Substitutions in a nanobody against a Parabacteroides nucleotidyltransferase family protein

The target was a nucleotidyltransferase family protein from Parabacteroides, possibly a single domain of it. Its site combined a helical face bearing leucines and a tryptophan with neighbouring strands and loops rich in aspartate.

Target sequence: MYIQQAIRKDVNRFTTICREHGIKTLYAFGSSVTDQFNPETSDIDLLVEMEDMEPMERGEKLLSLWDKLEAFFHRKVDLLTQKATTNPFLLQSINVTKLLLYDNQRKKVLI

Starting nanobody (VHH, 113 residues): DVQLQASGGGSVQAGGSLRLSCVASQNILNFFRMGWYRQVPGSQRERVALIRRRLSVYAGSVEGRFTISRDNAKNSIYLQMNNLKPEDSAVYYCRAESKRDYWGQGTQVTVSS

All structures were computed, as was every judgement that a change raised, lowered or preserved binding; nothing was measured. Residues were numbered sequentially along each chain, without an antibody numbering scheme.

In the starting model, binder CDR2 residues Leu50, Leu55 and Val57 covered a hydrophobic patch that included target Leu62, Leu63, Trp66 and Leu79. Around it, binder Arg33, Arg47, Arg52 and Arg54 formed salt bridges with target Asp67, Glu60, Glu70 and Asp78, respectively. This design was the first baseline, meaning the best design so far, on which each trial was built and against which it was compared.

Trial 1 tested Leu55Tyr in CDR2, and the variant was predicted to bind more weakly than the baseline. The leucine had rested against target Trp66 and Leu79, where helix met strand. With tyrosine, the nanobody could not be placed reliably, so no new contacts could be read. The larger, rigid ring may have been too bulky for that junction.

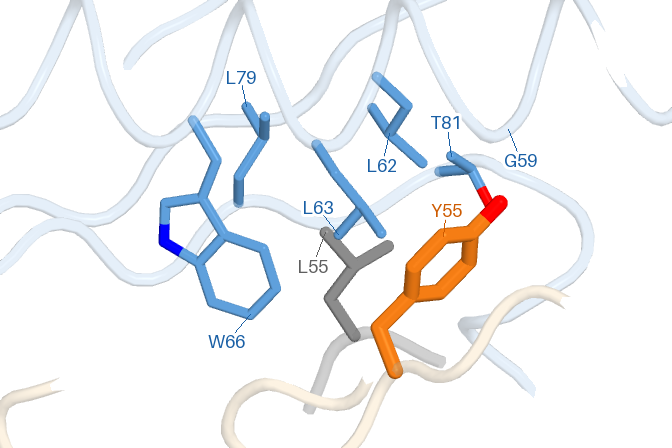
Leu55Tyr, with the old side chain in gray, the new one in orange, and target residues including Leu62, Trp66 and Leu79 in blue. Throughout, dashed lines are the polar contacts of just the one model drawn; a bond that most other predictions lack is treated as absent in the text.

Trial 2 introduced Tyr58Trp in CDR2, which underperformed the baseline in the calculation. The tyrosine had only grazed target Pro55 and Gly59, and the tryptophan variant gave no dependable model of the complex. Such marginal contacts did not explain the loss.

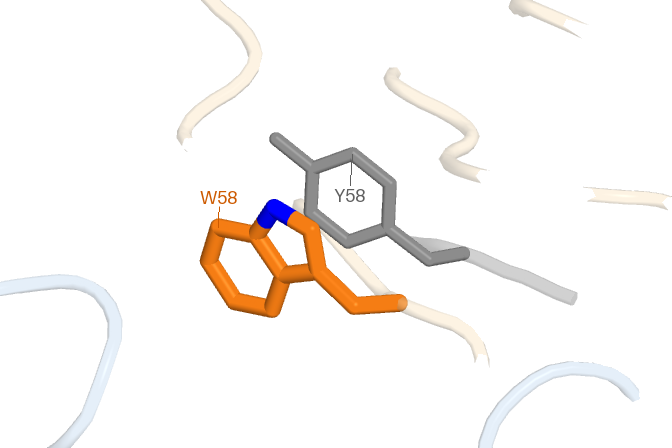
Tyr58Trp, with no target residue near enough to be drawn.

In trial 3, the CDR1 mutant Arg33Ile was expected to bind less avidly than the baseline. Arginine had lain against target Leu63 and Trp66 while pairing its charge with target Asp67. The mutant's placement was uncertain. Isoleucine offered hydrophobic surface but neither the reach nor the charge, and either loss could have mattered.

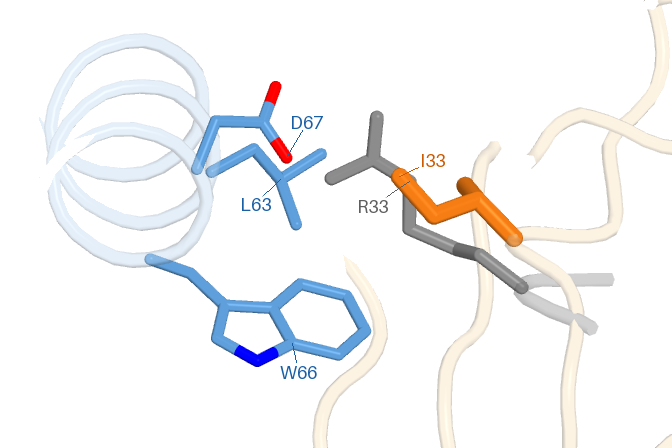
Arg33Ile beside target Leu63, Trp66 and Asp67.

Trial 4 combined Arg33Lys with Leu50Glu, and predicted affinity was lower than the baseline's. Both original residues had touched target Leu63, with the arginine also reaching target Trp66 and Asp67. No trustworthy arrangement emerged for the variant. Lysine kept the positive charge, while glutamate would have brought a carboxylate to a hydrophobic surface, a plausible cost, but the two effects could not be separated.

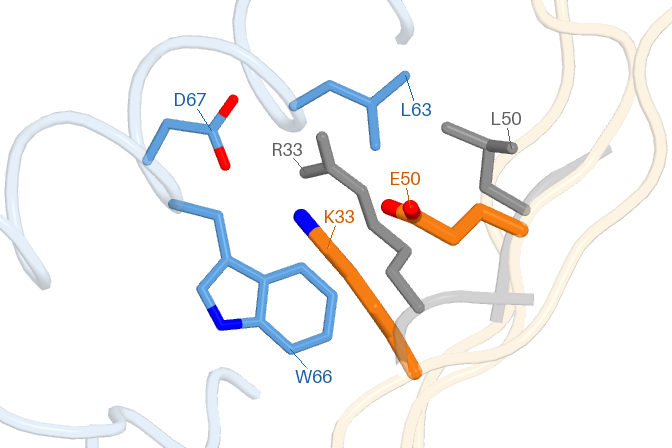
Arg33Lys and Leu50Glu with target Leu63, Trp66 and Asp67.

Trial 5 modelled Leu50Asn alone, and it appeared to impair binding. The contact between the leucine and target Leu63 had no readable counterpart, because the variant's position was poorly defined. Asparagine is close to leucine in size but polar, which suggested that hydrophobic character mattered here.

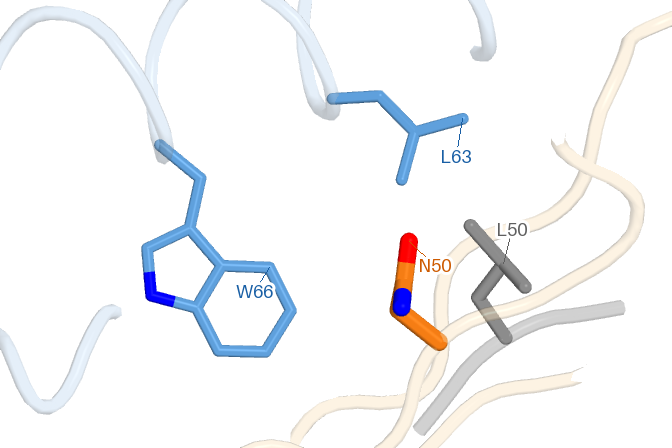
Leu50Asn next to target Leu63 and Trp66.

Trial 6 evaluated Arg33Trp, and this binder was computed to bind more weakly than the baseline. An indole might in principle have covered target Leu63 and Trp66, as arginine had, but no convincing complex was obtained. Like isoleucine, tryptophan could not form the salt bridge to target Asp67, and hydrophobic bulk seemed a poor exchange for it.

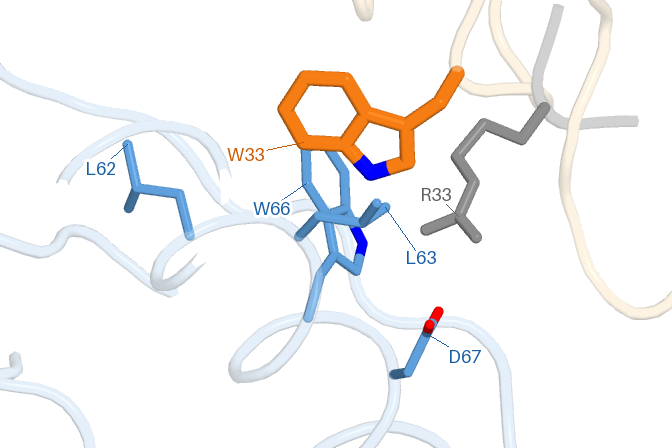
Arg33Trp with target Leu62, Leu63, Trp66 and Asp67.

Trial 7 paired Arg33Ser with Arg53Ser, and predicted binding was weaker than the baseline's. Binder Arg53, in CDR2, had leaned on target Asp78, while binder Arg33 had engaged the helix around target Asp67. Where the serines sat could not be established. Removing two long, positive side chains probably suited this acidic site poorly, although neither substitution could be blamed individually.

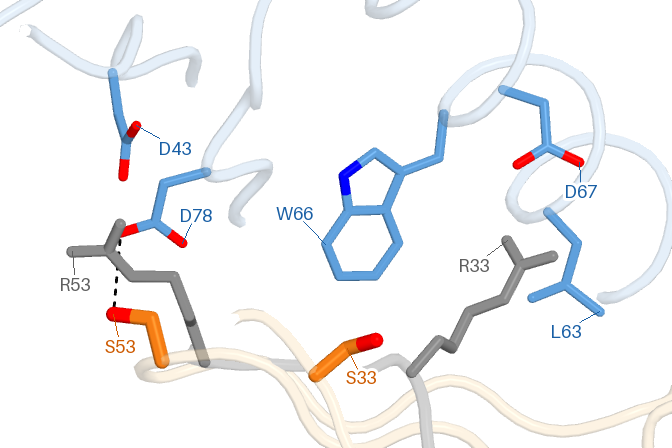
Arg33Ser and Arg53Ser with target Asp43, Leu63, Trp66, Asp67 and Asp78.

Trial 8 made the CDR2 substitutions Leu50Phe and Arg54Asn, which together fell short of the baseline in the prediction. The leucine had met target Leu63, and the arginine had contacted target Leu80 and paired with target Asp78. The variant had no well-supported binding geometry. Crowding by the phenyl ring, the change to asparagine, or both could have been responsible.

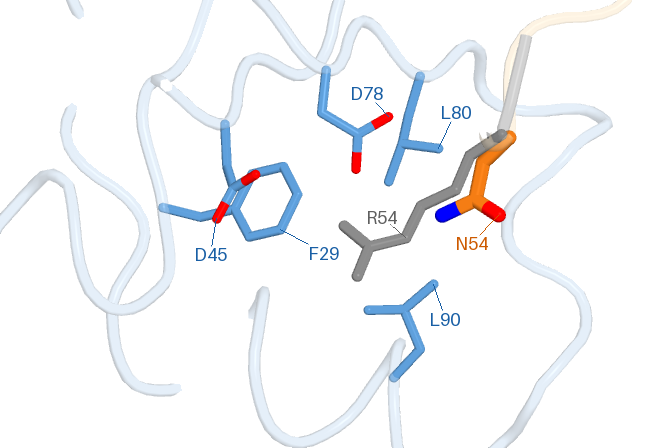
Arg54Asn, with the variant laid onto the earlier design's pose, near target Phe29, Asp45, Asp78, Leu80 and Leu90.

In trial 9, the Tyr58Gln mutant was expected to hold the target less tightly than the baseline. Its docking was unresolved, and the tyrosine's faint contacts with target Pro55 and Gly59 again offered little explanation. Since both a larger aromatic and a smaller polar residue had fared worse, the tyrosine may have supported the nanobody's own conformation.

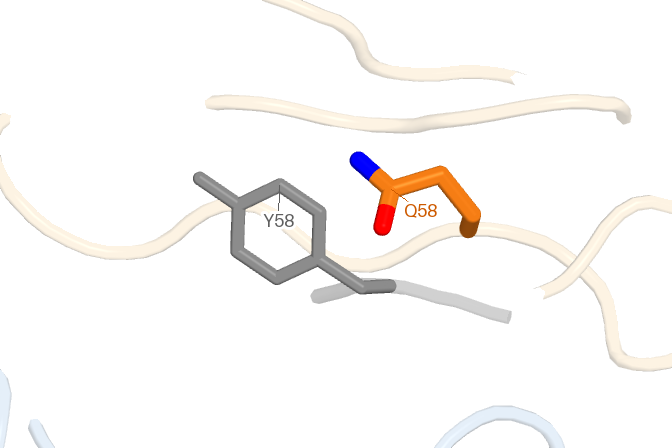
Tyr58Gln, with no target residue within drawing distance.

Trial 10 tested Arg54Ser, and computed affinity was similar to the baseline's. Serine gave up the salt bridge to target Asp78 and merely brushed target Leu80 and Ala84. Elsewhere, binder framework residue Arg47 gained a salt bridge to target Asp67. Either the lost pairing had contributed little or the new one compensated. The starting design remained the baseline.

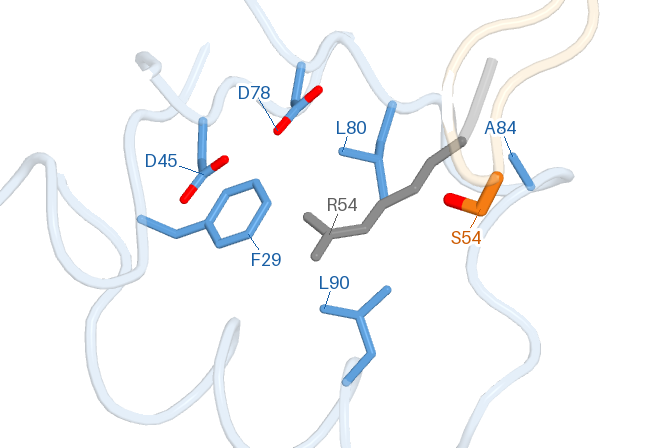
Arg54Ser among target residues including Asp78, Leu80 and Ala84.

Trial 11 modelled Phe31Glu in CDR1 together with Leu55Ser, and the pair appeared to enhance binding greatly. Binder position 31 only skimmed target Lys76, before and after. Serine kept the leucine's contacts with target Trp66 and Leu79, added one with target Asp78, and hydrogen-bonded to the backbone of target Leu79. Binder Arg47 and Arg52 gained salt bridges to target Asp67 and Asp78, respectively, and binder Ser61 came against target Met56. Binder Arg54 lost its salt bridge to target Asp78 and its contact with target Leu80.

A small hydroxyl-bearing residue may have let CDR2 settle against the strand, although this trial alone could not divide the credit. Both substitutions were carried forward as the new baseline.

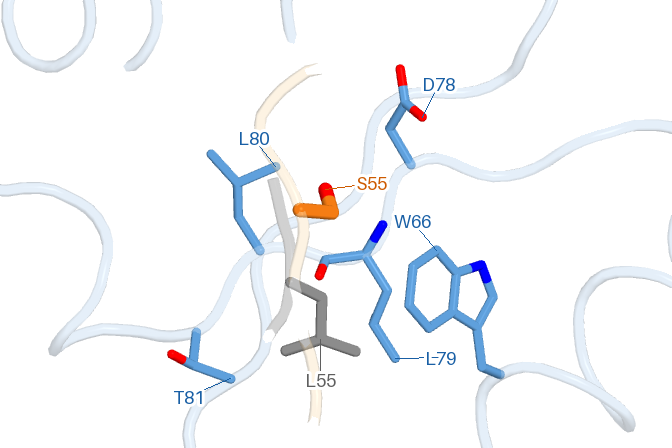
Leu55Ser with target Trp66, Asp78, Leu79, Leu80 and Thr81.

Trial 12 evaluated Ser55Tyr, and this binder was predicted to bind far more weakly than the new baseline. Serine had fitted beside target Trp66 and bonded to the backbone of target Leu79, whereas the tyrosine variant found no reliable placement. Tyrosine also has a hydroxyl, but at the far end of a ring that probably did not fit, consistent with trial 1.

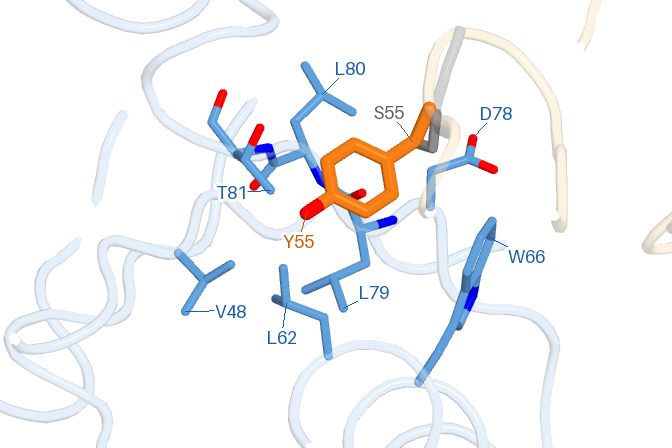
Ser55Tyr, with the variant laid onto the earlier design's pose, near target residues including Trp66, Asp78 and Leu79.

In trial 13, the CDR3 mutant Ser98Ala was expected to bind about as well as the baseline. Serine had made only glancing contact with target Lys76, and alanine made no persistent contact with the target. The hydroxyl seemed to matter little at this peripheral position, and the substitution was not kept.

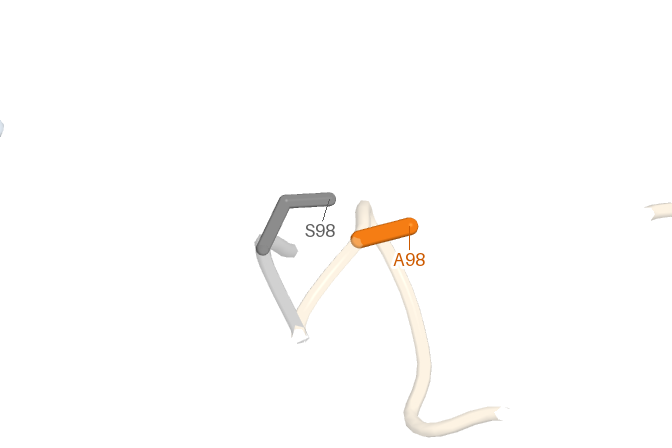
Ser98Ala, with the old binder laid onto the new pose and no target residue close enough to be drawn.

Trial 14 combined Arg52His and Val57Thr in CDR2, and predicted affinity was far lower than the baseline's. The arginine had formed salt bridges with target Asp43 and Asp78. Histidine replaced these with a hydrogen bond to Asp43 and stayed against target Trp66 and Lys76. Threonine retained valine's contacts with target Leu62, Leu63 and Trp66, but brought a hydroxyl into that hydrophobic patch. Binder Arg54 gained a salt bridge and binder Ser55 a hydrogen bond to target Asp78, while binder Glu63 lost its salt bridge to target Arg58. Burying the hydroxyl and weakening the charge pairing were both plausible costs, and the trial did not distinguish them.

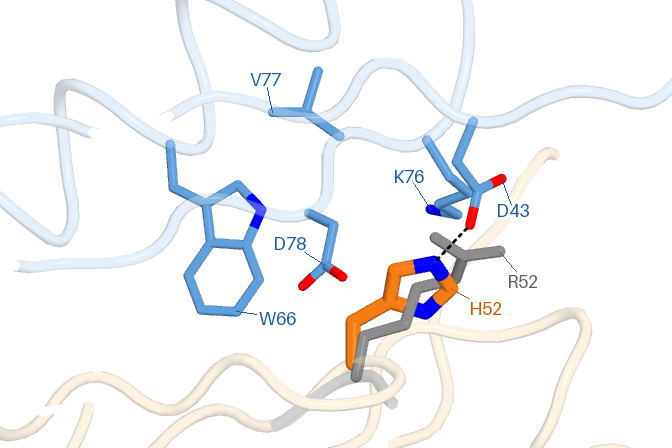
Arg52His with target Asp43, Trp66, Lys76, Val77 and Asp78.

Trial 15 modelled Arg52Tyr, which appeared to strengthen binding relative to the baseline. Tyrosine also gave up the salt bridges, hydrogen-bonded to target Asp43 and kept the contacts with target Trp66 and Lys76. In addition, it lay against target Asp43, Val77 and Asp78. Binder Arg54 gained contact with target Phe29 and a backbone hydrogen bond to target Asp78, although binder Arg33 now sat near the like charge of target Lys76. A positive charge at binder position 52 thus seemed dispensable when broader packing took its place. This variant became the baseline.

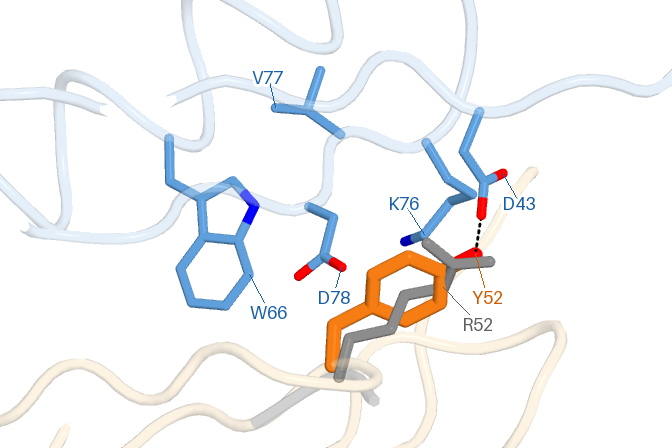
Arg52Tyr with target Asp43, Trp66, Lys76, Val77 and Asp78.

Trial 16 evaluated the reversion Ser55Leu, and this binder was computed to bind far more weakly than the baseline. By then, the serine made hydrogen bonds to target Asp78 and to the backbone of target Leu79 and Leu80. Leucine's side chain could make no such bonds, and the variant yielded no credible complex. Because binder Glu31 and Tyr52 stayed in place, this trial isolated the serine as important in that background, and it was retained.

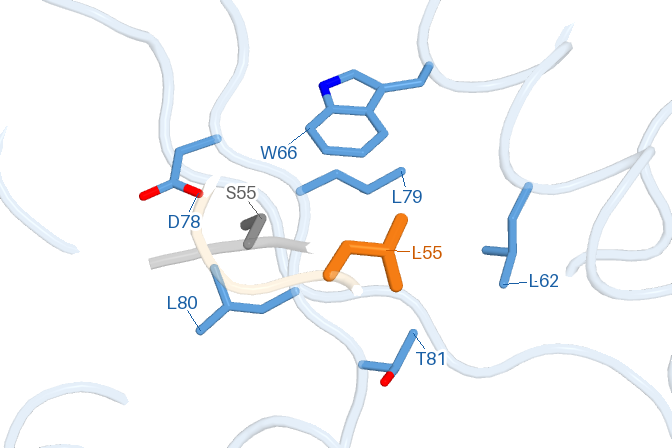
Ser55Leu among target residues including Trp66, Asp78, Leu79 and Leu80.

The best design overall came from trial 15 and carried Phe31Glu, Arg52Tyr and Leu55Ser. It was predicted to bind far better than the starting nanobody, and its interface was modelled with confidence.

Final sequence: DVQLQASGGGSVQAGGSLRLSCVASQNILNEFRMGWYRQVPGSQRERVALIYRRSSVYAGSVEGRFTISRDNAKNSIYLQMNNLKPEDSAVYYCRAESKRDYWGQGTQVTVSS

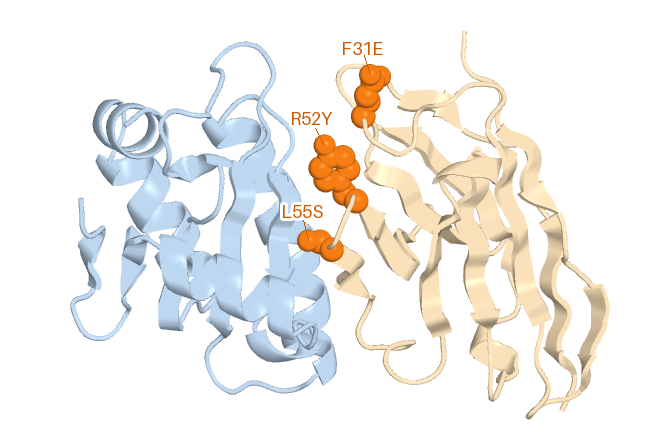
The whole final complex, with the target in pale blue, the binder in pale orange, and the side chains changed by Phe31Glu, Arg52Tyr and Leu55Ser as orange spheres.

Taken together, the predictions favored a binder whose CDR2 met the target's strand with hydrogen bonds and its helix with hydrophobic side chains. On the strand side, they preferred a small polar serine at binder position 55 and a tyrosine at position 52 that could lie along target Lys76 to Asp78 while bonding to target Asp43. On the helix side, they favored keeping the aliphatic binder Leu50 and Val57 against target Leu63 and Trp66, although the valine was never varied alone. Binder Arg33 and Arg47 paired with target Asp67, and every variant that replaced Arg33 fared worse.

Binder positions 54 and 98 tolerated serine and alanine, respectively, in the backgrounds tested, and the contribution of binder Glu31 remained unknown. The predictions argued against leucine or tyrosine at binder position 55, polar residues at 50, uncharged replacements at 33, and exchanging Tyr58 for tryptophan or glutamine, however slight its contact with the target appeared.